# Mutating a minibinder against a Flavobacterium DUF3887 protein

The target was a DUF3887 domain-containing protein from Flavobacterium.

Target sequence: MKKVLLLWFLLVGFNMAFAQNQMQKNAIENFTIQYNNNDFDKIYESFSPKMQSAYSKKYYFSFFATVKKSRGSLLSVQLVDYSEKAQKSRAQYTGHFEYGSAIIRITMNAQNQIIGIYIKKENLL

Starting minibinder: EEEEEDEFFSYKEMLEAYLALLKVKGGDAPPVMLVYFDDGEEESPRMKALREAYARAFLEWARRQQQ

The two are predicted to dock like this:
């Protein structure tokens, strides 16, 4: 009886963790497609309302256009770190772009929205 | 283990990004692009001011690249 209830809690917990992990996987896949296609409006639409209001759309588009000019298209990503805290997930990747590598870090809430994005050129010493 | 509601992007990291942007030479792109984190906590006035200063500096840098 108690073991069955414990297994039920573990299965529910695994399903929640799997869903958050899958959201991060979907997010980087969507980001890659949207970034490569210069569809920055769709990237912006994936942001939480608070993230959308933190900066202007012009600012976000300028950032992504700058990354695109500096690094080119994103060819592949390699997951470096993944963590979950309090219904949020964080994933960090090494992004292999046409003209060099960069760190990509995406933070998401439980509502499938991006609440943080960080892109940093490697070799910043 | 116990989870901690940490800043995903610290004030120190934001300050480093800002200072690095101010030191960008020639037509090089800034080393750090964008960060904002909606972690459910109130953003400190100090962090808000710094990220807004970064945004202004970034847009100014971008304008100069068009000359």

All structures and effects described here were predicted by computer, and none was measured.

Step 1. The mutation p.Ala55Tyr changed a residue of the binder's second helix that lay against target Tyr55 and Tyr59. With it in place, the target was predicted to be engaged worse than by the running best, still the starting design. The new ring met the same tyrosines, but binder Pro31 lost its backbone hydrogen bond to target Lys121. Extra bulk may have disturbed a close fit.

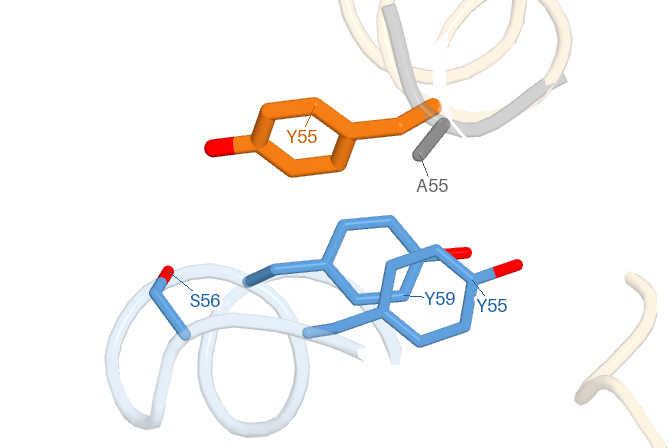
The p.Ala55Tyr site with target Tyr55, Ser56 and Tyr59, showing the old side chain in gray, the new in orange and target residues in blue. In every panel, a dashed line is a polar contact in that particular model; a bond that most other predictions lack is treated as absent in the text.

Step 2. The mutation p.Glu4Lys reversed a charge in a binder loop, at a position without lasting target contact. Predicted binding stayed level. Lysine found no partner either, which probably explains the tolerance. The mutation was not kept.

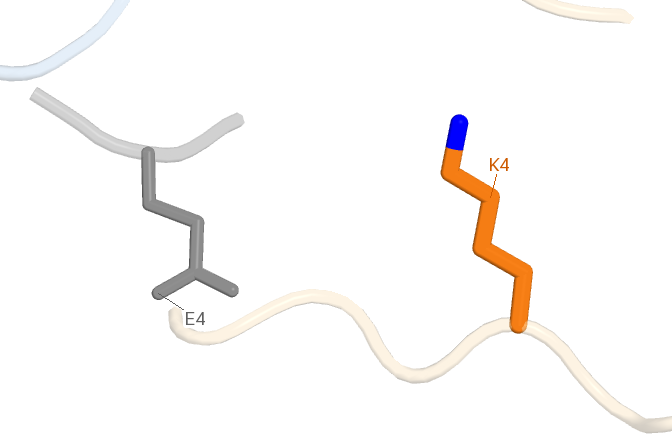
The p.Glu4Lys site, with the old binder overlaid on the new pose and no target residue near enough to draw.

Step 3. The mutation p.Ala29Tyr enlarged a loop residue that grazed target Thr66 and Ser70. The variant's modelled interaction kept the strength of the running best. Tyrosine reached target Lys121, but binder Pro31 lost its bond to that residue, so gain and loss may have cancelled. Ala29 stayed.

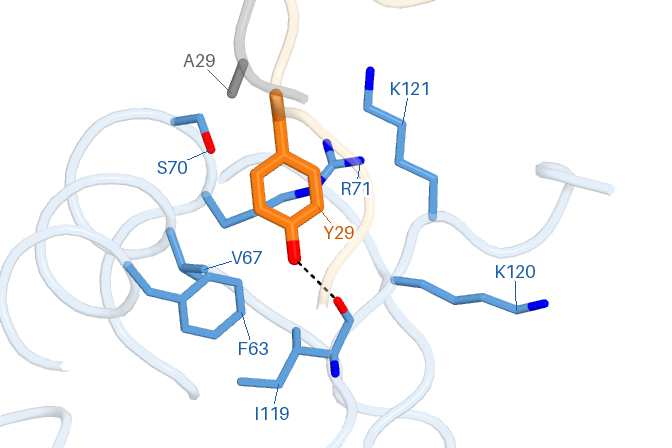
The p.Ala29Tyr site, with target residues including Val67, Ser70 and Lys121.

Step 4. The mutations p.Leu34Tyr and p.Phe58Leu came together. Leu34, in the binder's strand, only skimmed the target, while Phe58, in the second helix, rested against target Tyr59, Ser62, Phe63 and Thr66. Introducing the pair was predicted to lower binding. Tyr34 met target Tyr118, and Leu58 retained only Tyr59 and Phe63. Reduced coverage of the target helix is a plausible cause, though the two effects were not separated.

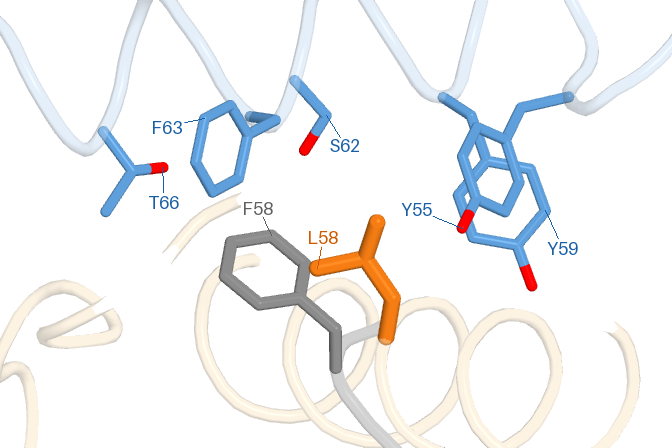
The p.Phe58Leu site, with target Tyr59, Ser62, Phe63 and Thr66.

Step 5. The mutation p.Arg51Ala shortened a second-helix residue that touched target Ala54 and Tyr55 and hydrogen-bonded to the Ala54 backbone. With alanine there, the target was engaged worse in the model than by the running best. Only the Tyr55 contact survived, and the binder shifted. Arginine's long, hydrogen-bonding side chain probably helped anchor the helix.

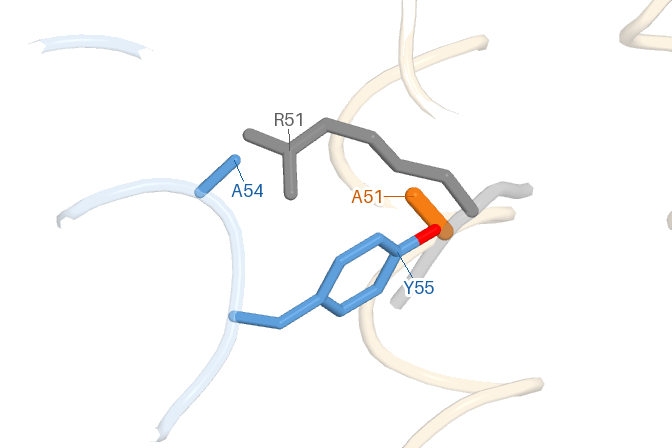
The p.Arg51Ala site, with target Ala54 and Tyr55.

Step 6. The mutation p.Phe8Tyr added a hydroxyl to a first-helix ring lying against target Arg90 and Thr107. Computed binding held level. Tyrosine made no persistent target contact, suggesting that this patch contributed little. Phe8 was retained.

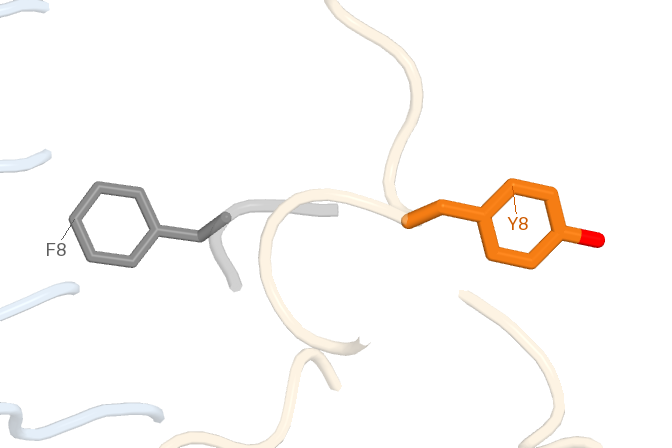
The p.Phe8Tyr site, with the old binder overlaid on the new pose and no target residue within drawing range.

Step 7. The mutations p.Leu34Ile and p.Ala62Val altered the loosely engaged strand residue and a second-helix residue that brushed target Ser62. The variant's predicted interaction gained strength, and it became the running best. Ile34 nestled against target Tyr59, Tyr60 and Phe63 and formed a backbone hydrogen bond with Tyr118, while Val62 remained peripheral. Isoleucine's branched side chain favors strands and could suit this aromatic patch, but neither mutation was tested alone.

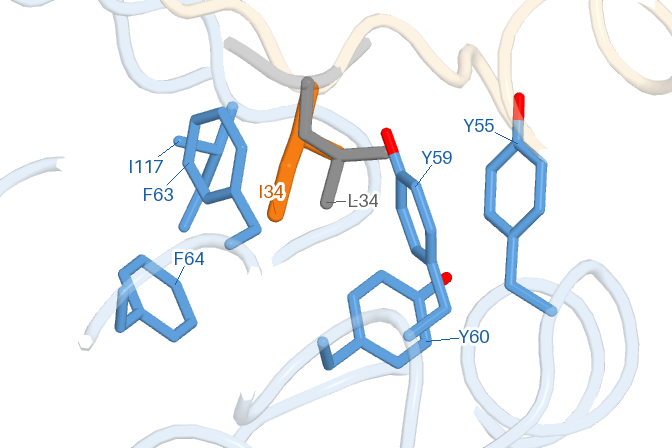
The p.Leu34Ile site, with target residues including Tyr59, Tyr60 and Phe63.

Step 8. The mutation p.Ala55Ile returned to the binder alanine facing target Tyr55 and Tyr59. Introducing it was predicted to lower binding sharply. Isoleucine touched the same tyrosines, so the contacts alone did not explain the drop. Together with step 1, it suggested room for only a small side chain.

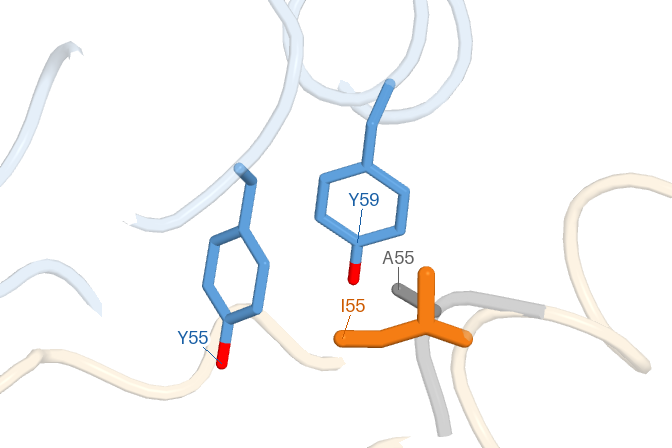
The p.Ala55Ile site, with target Tyr55 and Tyr59.

Step 9. The mutations p.Val32Thr and p.Val35Asp made the binder strand more polar. Val32 had touched target Phe63 and Val67, while Val35 touched Tyr118 and hydrogen-bonded through its backbone to Tyr55. With both in place, the modelled target was engaged worse than by the running best. The binder shifted, Thr32 moved to target Tyr118, and Asp35 formed a salt bridge with Arg90. That bridge perhaps could not repay the lost hydrophobic contact, though either mutation might have been responsible.

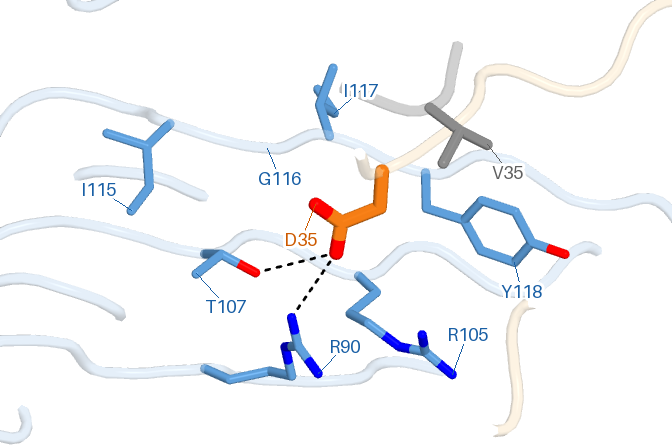
The p.Val35Asp site, with target residues including Arg90 and Tyr118.

Step 10. The mutation p.Phe58Met replaced the binder ring spanning target Tyr59, Ser62, Phe63 and Thr66. Predicted binding dropped. Methionine merely grazed Tyr59. Like leucine in step 4, it covered less of the helix, suggesting that a broad ring mattered more than hydrophobicity alone.

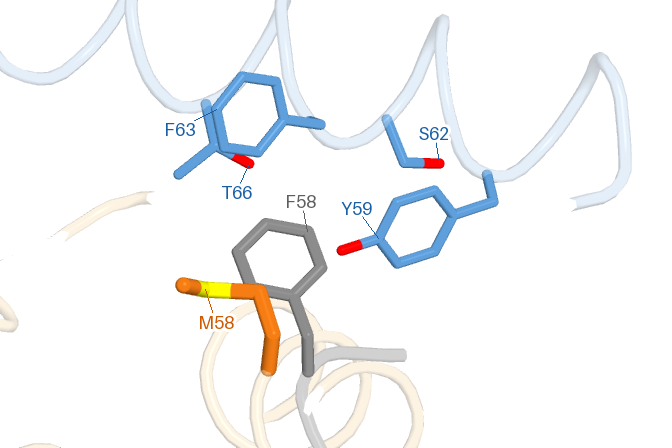
The p.Phe58Met site, with target Tyr59, Ser62, Phe63 and Thr66.

Step 11. The mutation p.Asp38Ile removed a binder strand charge. Aspartate had formed a salt bridge with target Lys50 and hydrogen bonds with Ser48 and the Ile115 backbone. The variant's computed interaction matched the running best. Isoleucine only brushed Lys50, while binder Asp39 picked up Ile115. Polar bonds exposed to water often contribute little, which may have applied here. Asp38 stayed.

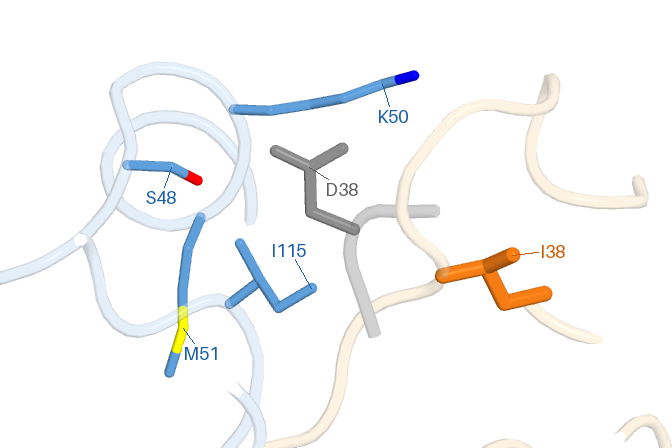
The p.Asp38Ile site, with target Ser48, Lys50, Met51 and Ile115.

Step 12. The mutation p.Glu7Lys reversed a first-helix charge. Glutamate had paired with target Lys85 and hydrogen-bonded through its backbone to Arg90. Introducing lysine was expected to leave binding intact. It made only glancing contact with both, while binder Asp6 gained a backbone hydrogen bond to Lys85. The salt bridge appeared dispensable, but the mutation was not kept.

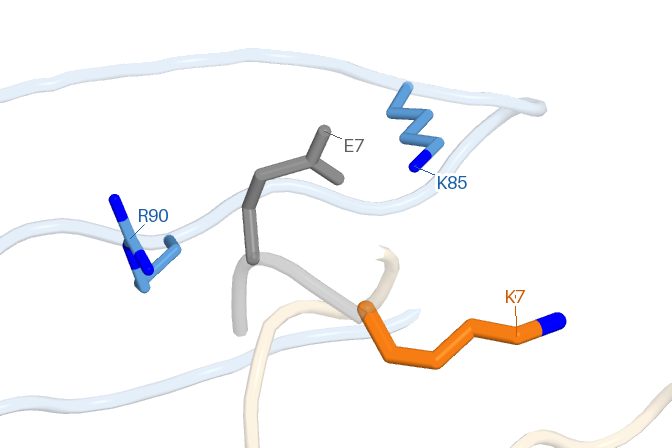
The p.Glu7Lys site, with target Lys85 and Arg90.

Step 13. The mutation p.Pro31Lys changed the loop residue just before the binder strand, which leaned on target Leu124. With lysine there, the target was predicted to be engaged better, making this the running best. Lys31 formed a backbone hydrogen bond with target Asn123, and the binder shifted, its Glu13 trading target Arg105 for Lys120. Proline has no backbone NH and restricts the chain, so its removal may have extended strand pairing regardless of lysine's charge.

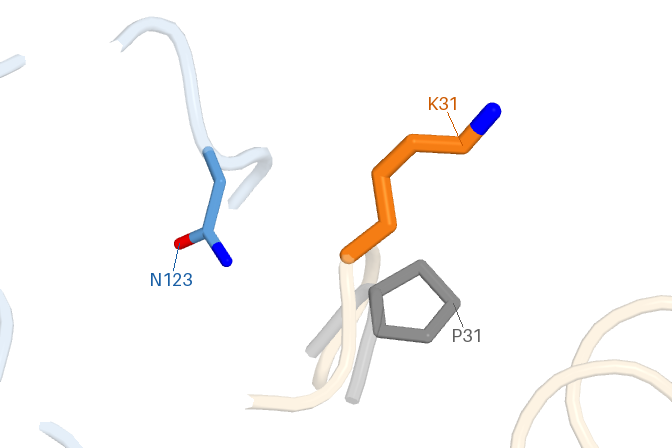
The p.Pro31Lys site with target Asn123, the old binder overlaid on the new pose.

Step 14. The mutation p.Val32Ile enlarged a binder strand residue that now lay against target Lys120. Modelled binding dropped. Isoleucine also reached Tyr118, but the binder moved and its Met33 lost the backbone bond to target Lys121. The added contact apparently came at the expense of strand alignment.

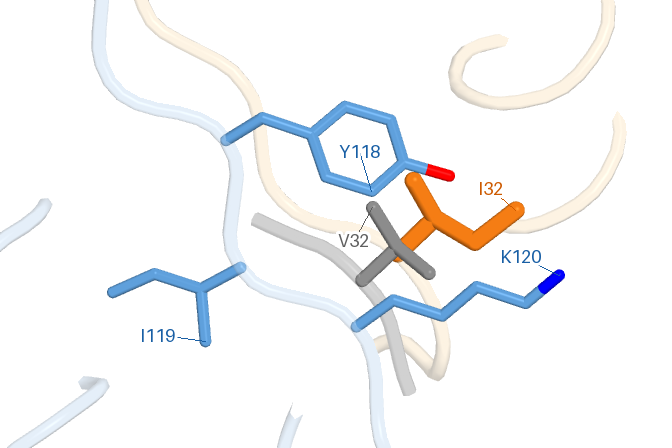
The p.Val32Ile site with target Tyr118, Ile119 and Lys120, the old binder overlaid on the new pose.

Step 15. The mutation p.Phe37Ala removed a binder strand ring that contacted target Lys50, Met51 and Ala54, at a position whose backbone paired with Ile117. The predicted interaction lost strength against the running best. Alanine retained only Met51, and its backbone paired with Ile115 instead as the binder shifted. The ring probably held the strand in register by filling that patch.

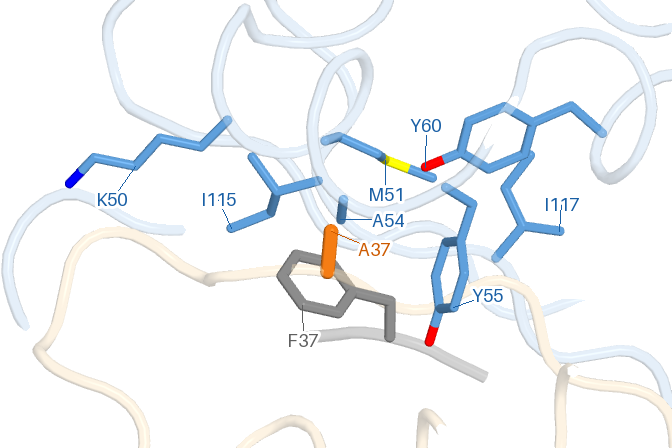
The p.Phe37Ala site, with target residues including Lys50, Met51, Ala54, Ile115 and Ile117.

Step 16. The mutation p.Tyr36Lys replaced a binder strand residue that lay against target Tyr118 and hydrogen-bonded through its backbone to Tyr55. Introducing it was predicted to lower binding greatly. Lysine lost both interactions and only skimmed target Ile115 and Gly116 in a shifted pose. A flexible cation was probably a poor substitute for an aromatic ring on this lysine- and arginine-rich surface.

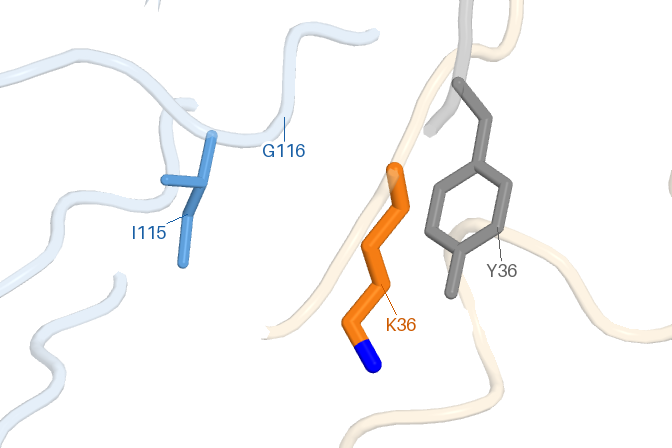
The p.Tyr36Lys site, with target Ile115 and Gly116.

Step 17. The mutation p.Val35Met lengthened a binder strand residue now surrounded by target Tyr55, Tyr59, Tyr60, Phe63 and Ile119. With methionine there, the modelled target was engaged better, and the variant became the running best. Met35 kept the backbone bond to Ile119 and traded side-chain contact with Tyr55 and Ile119 for Phe64 and Ile117. Its flexible, nonpolar chain likely filled the aromatic pocket more fully.

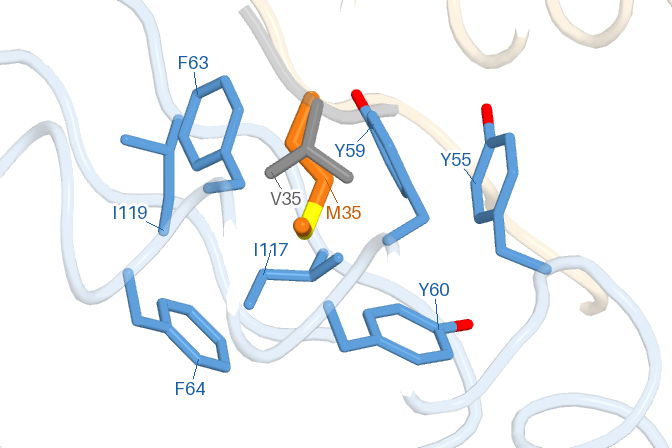
The p.Val35Met site, with target residues including Tyr59, Tyr60, Phe63, Phe64 and Ile117.

Step 18. The mutations p.Gly40Asn and p.Arg51Glu came together. Gly40, in a binder loop, lay near target Lys88, Arg90 and Ile115, while Arg51 touched Tyr55 and bonded to the Ala54 backbone. Predicted binding dropped steeply. Asn40 had no stable contact, Glu51 made only a backbone hydrogen bond to Tyr55, and the shifted binder lost its bonds to target Asn123. Glutamate cannot donate arginine's hydrogen bonds, which fits step 5, but losing glycine's flexibility may also have mattered.

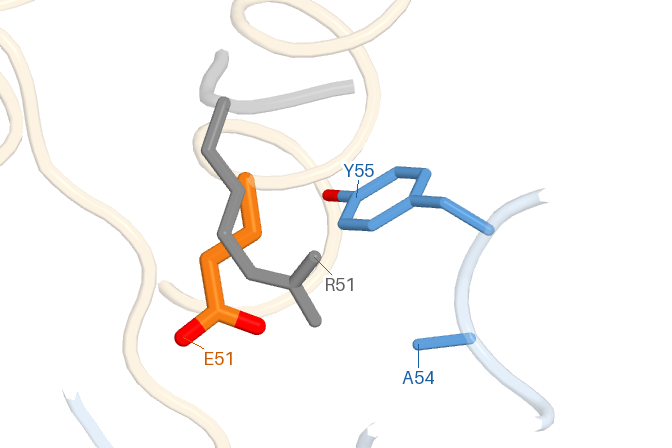
The p.Arg51Glu site, with target Ala54 and Tyr55.

The best design overall came from step 17 and carried p.Pro31Lys, p.Leu34Ile, p.Val35Met and p.Ala62Val. It was predicted to bind far better than the starting design, with a confidently modelled interface.

Final minibinder: EEEEEDEFFSYKEMLEAYLALLKVKGGDAPKVMIMYFDDGEEESPRMKALREAYARAFLEWVRRQQQ

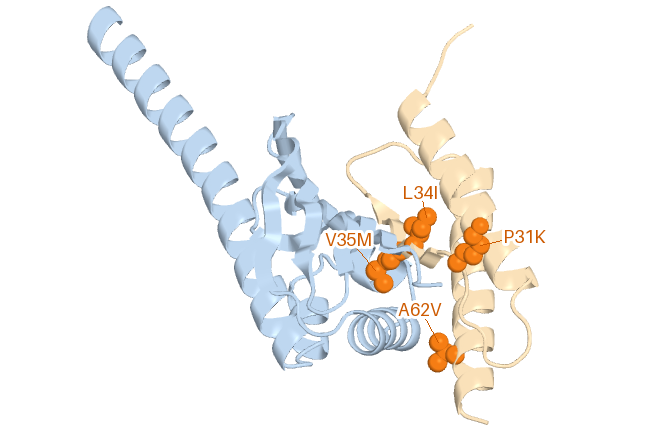
The final complex, with the target in pale blue, the binder in pale orange and side chains differing from the start as orange spheres.

The predictions favored a binder whose residues 31 to 39 paired backbone to backbone with target Ile115 through Asn123. Along that stretch they favored lysine over proline at 31, valine at 32, and aromatic rings at 36 and 37. Methionine at 35 suited the pocket of target Tyr59, Tyr60, Phe63 and Phe64. Isoleucine at 34 and valine at 62 were supported only as a pair.

On the binder's second helix, the predictions favored arginine at 51 to reach the target's Ala54 backbone, a small residue at 55, and phenylalanine at 58 to cover target Tyr59 through Thr66. Binder positions 4, 7, 8, 29 and 38 tolerated the substitutions tried. The changes to avoid were added bulk at 32 or 55, loss of Arg51 or of the rings at 36, 37 and 58, and paired polar substitutions at 32 and 35.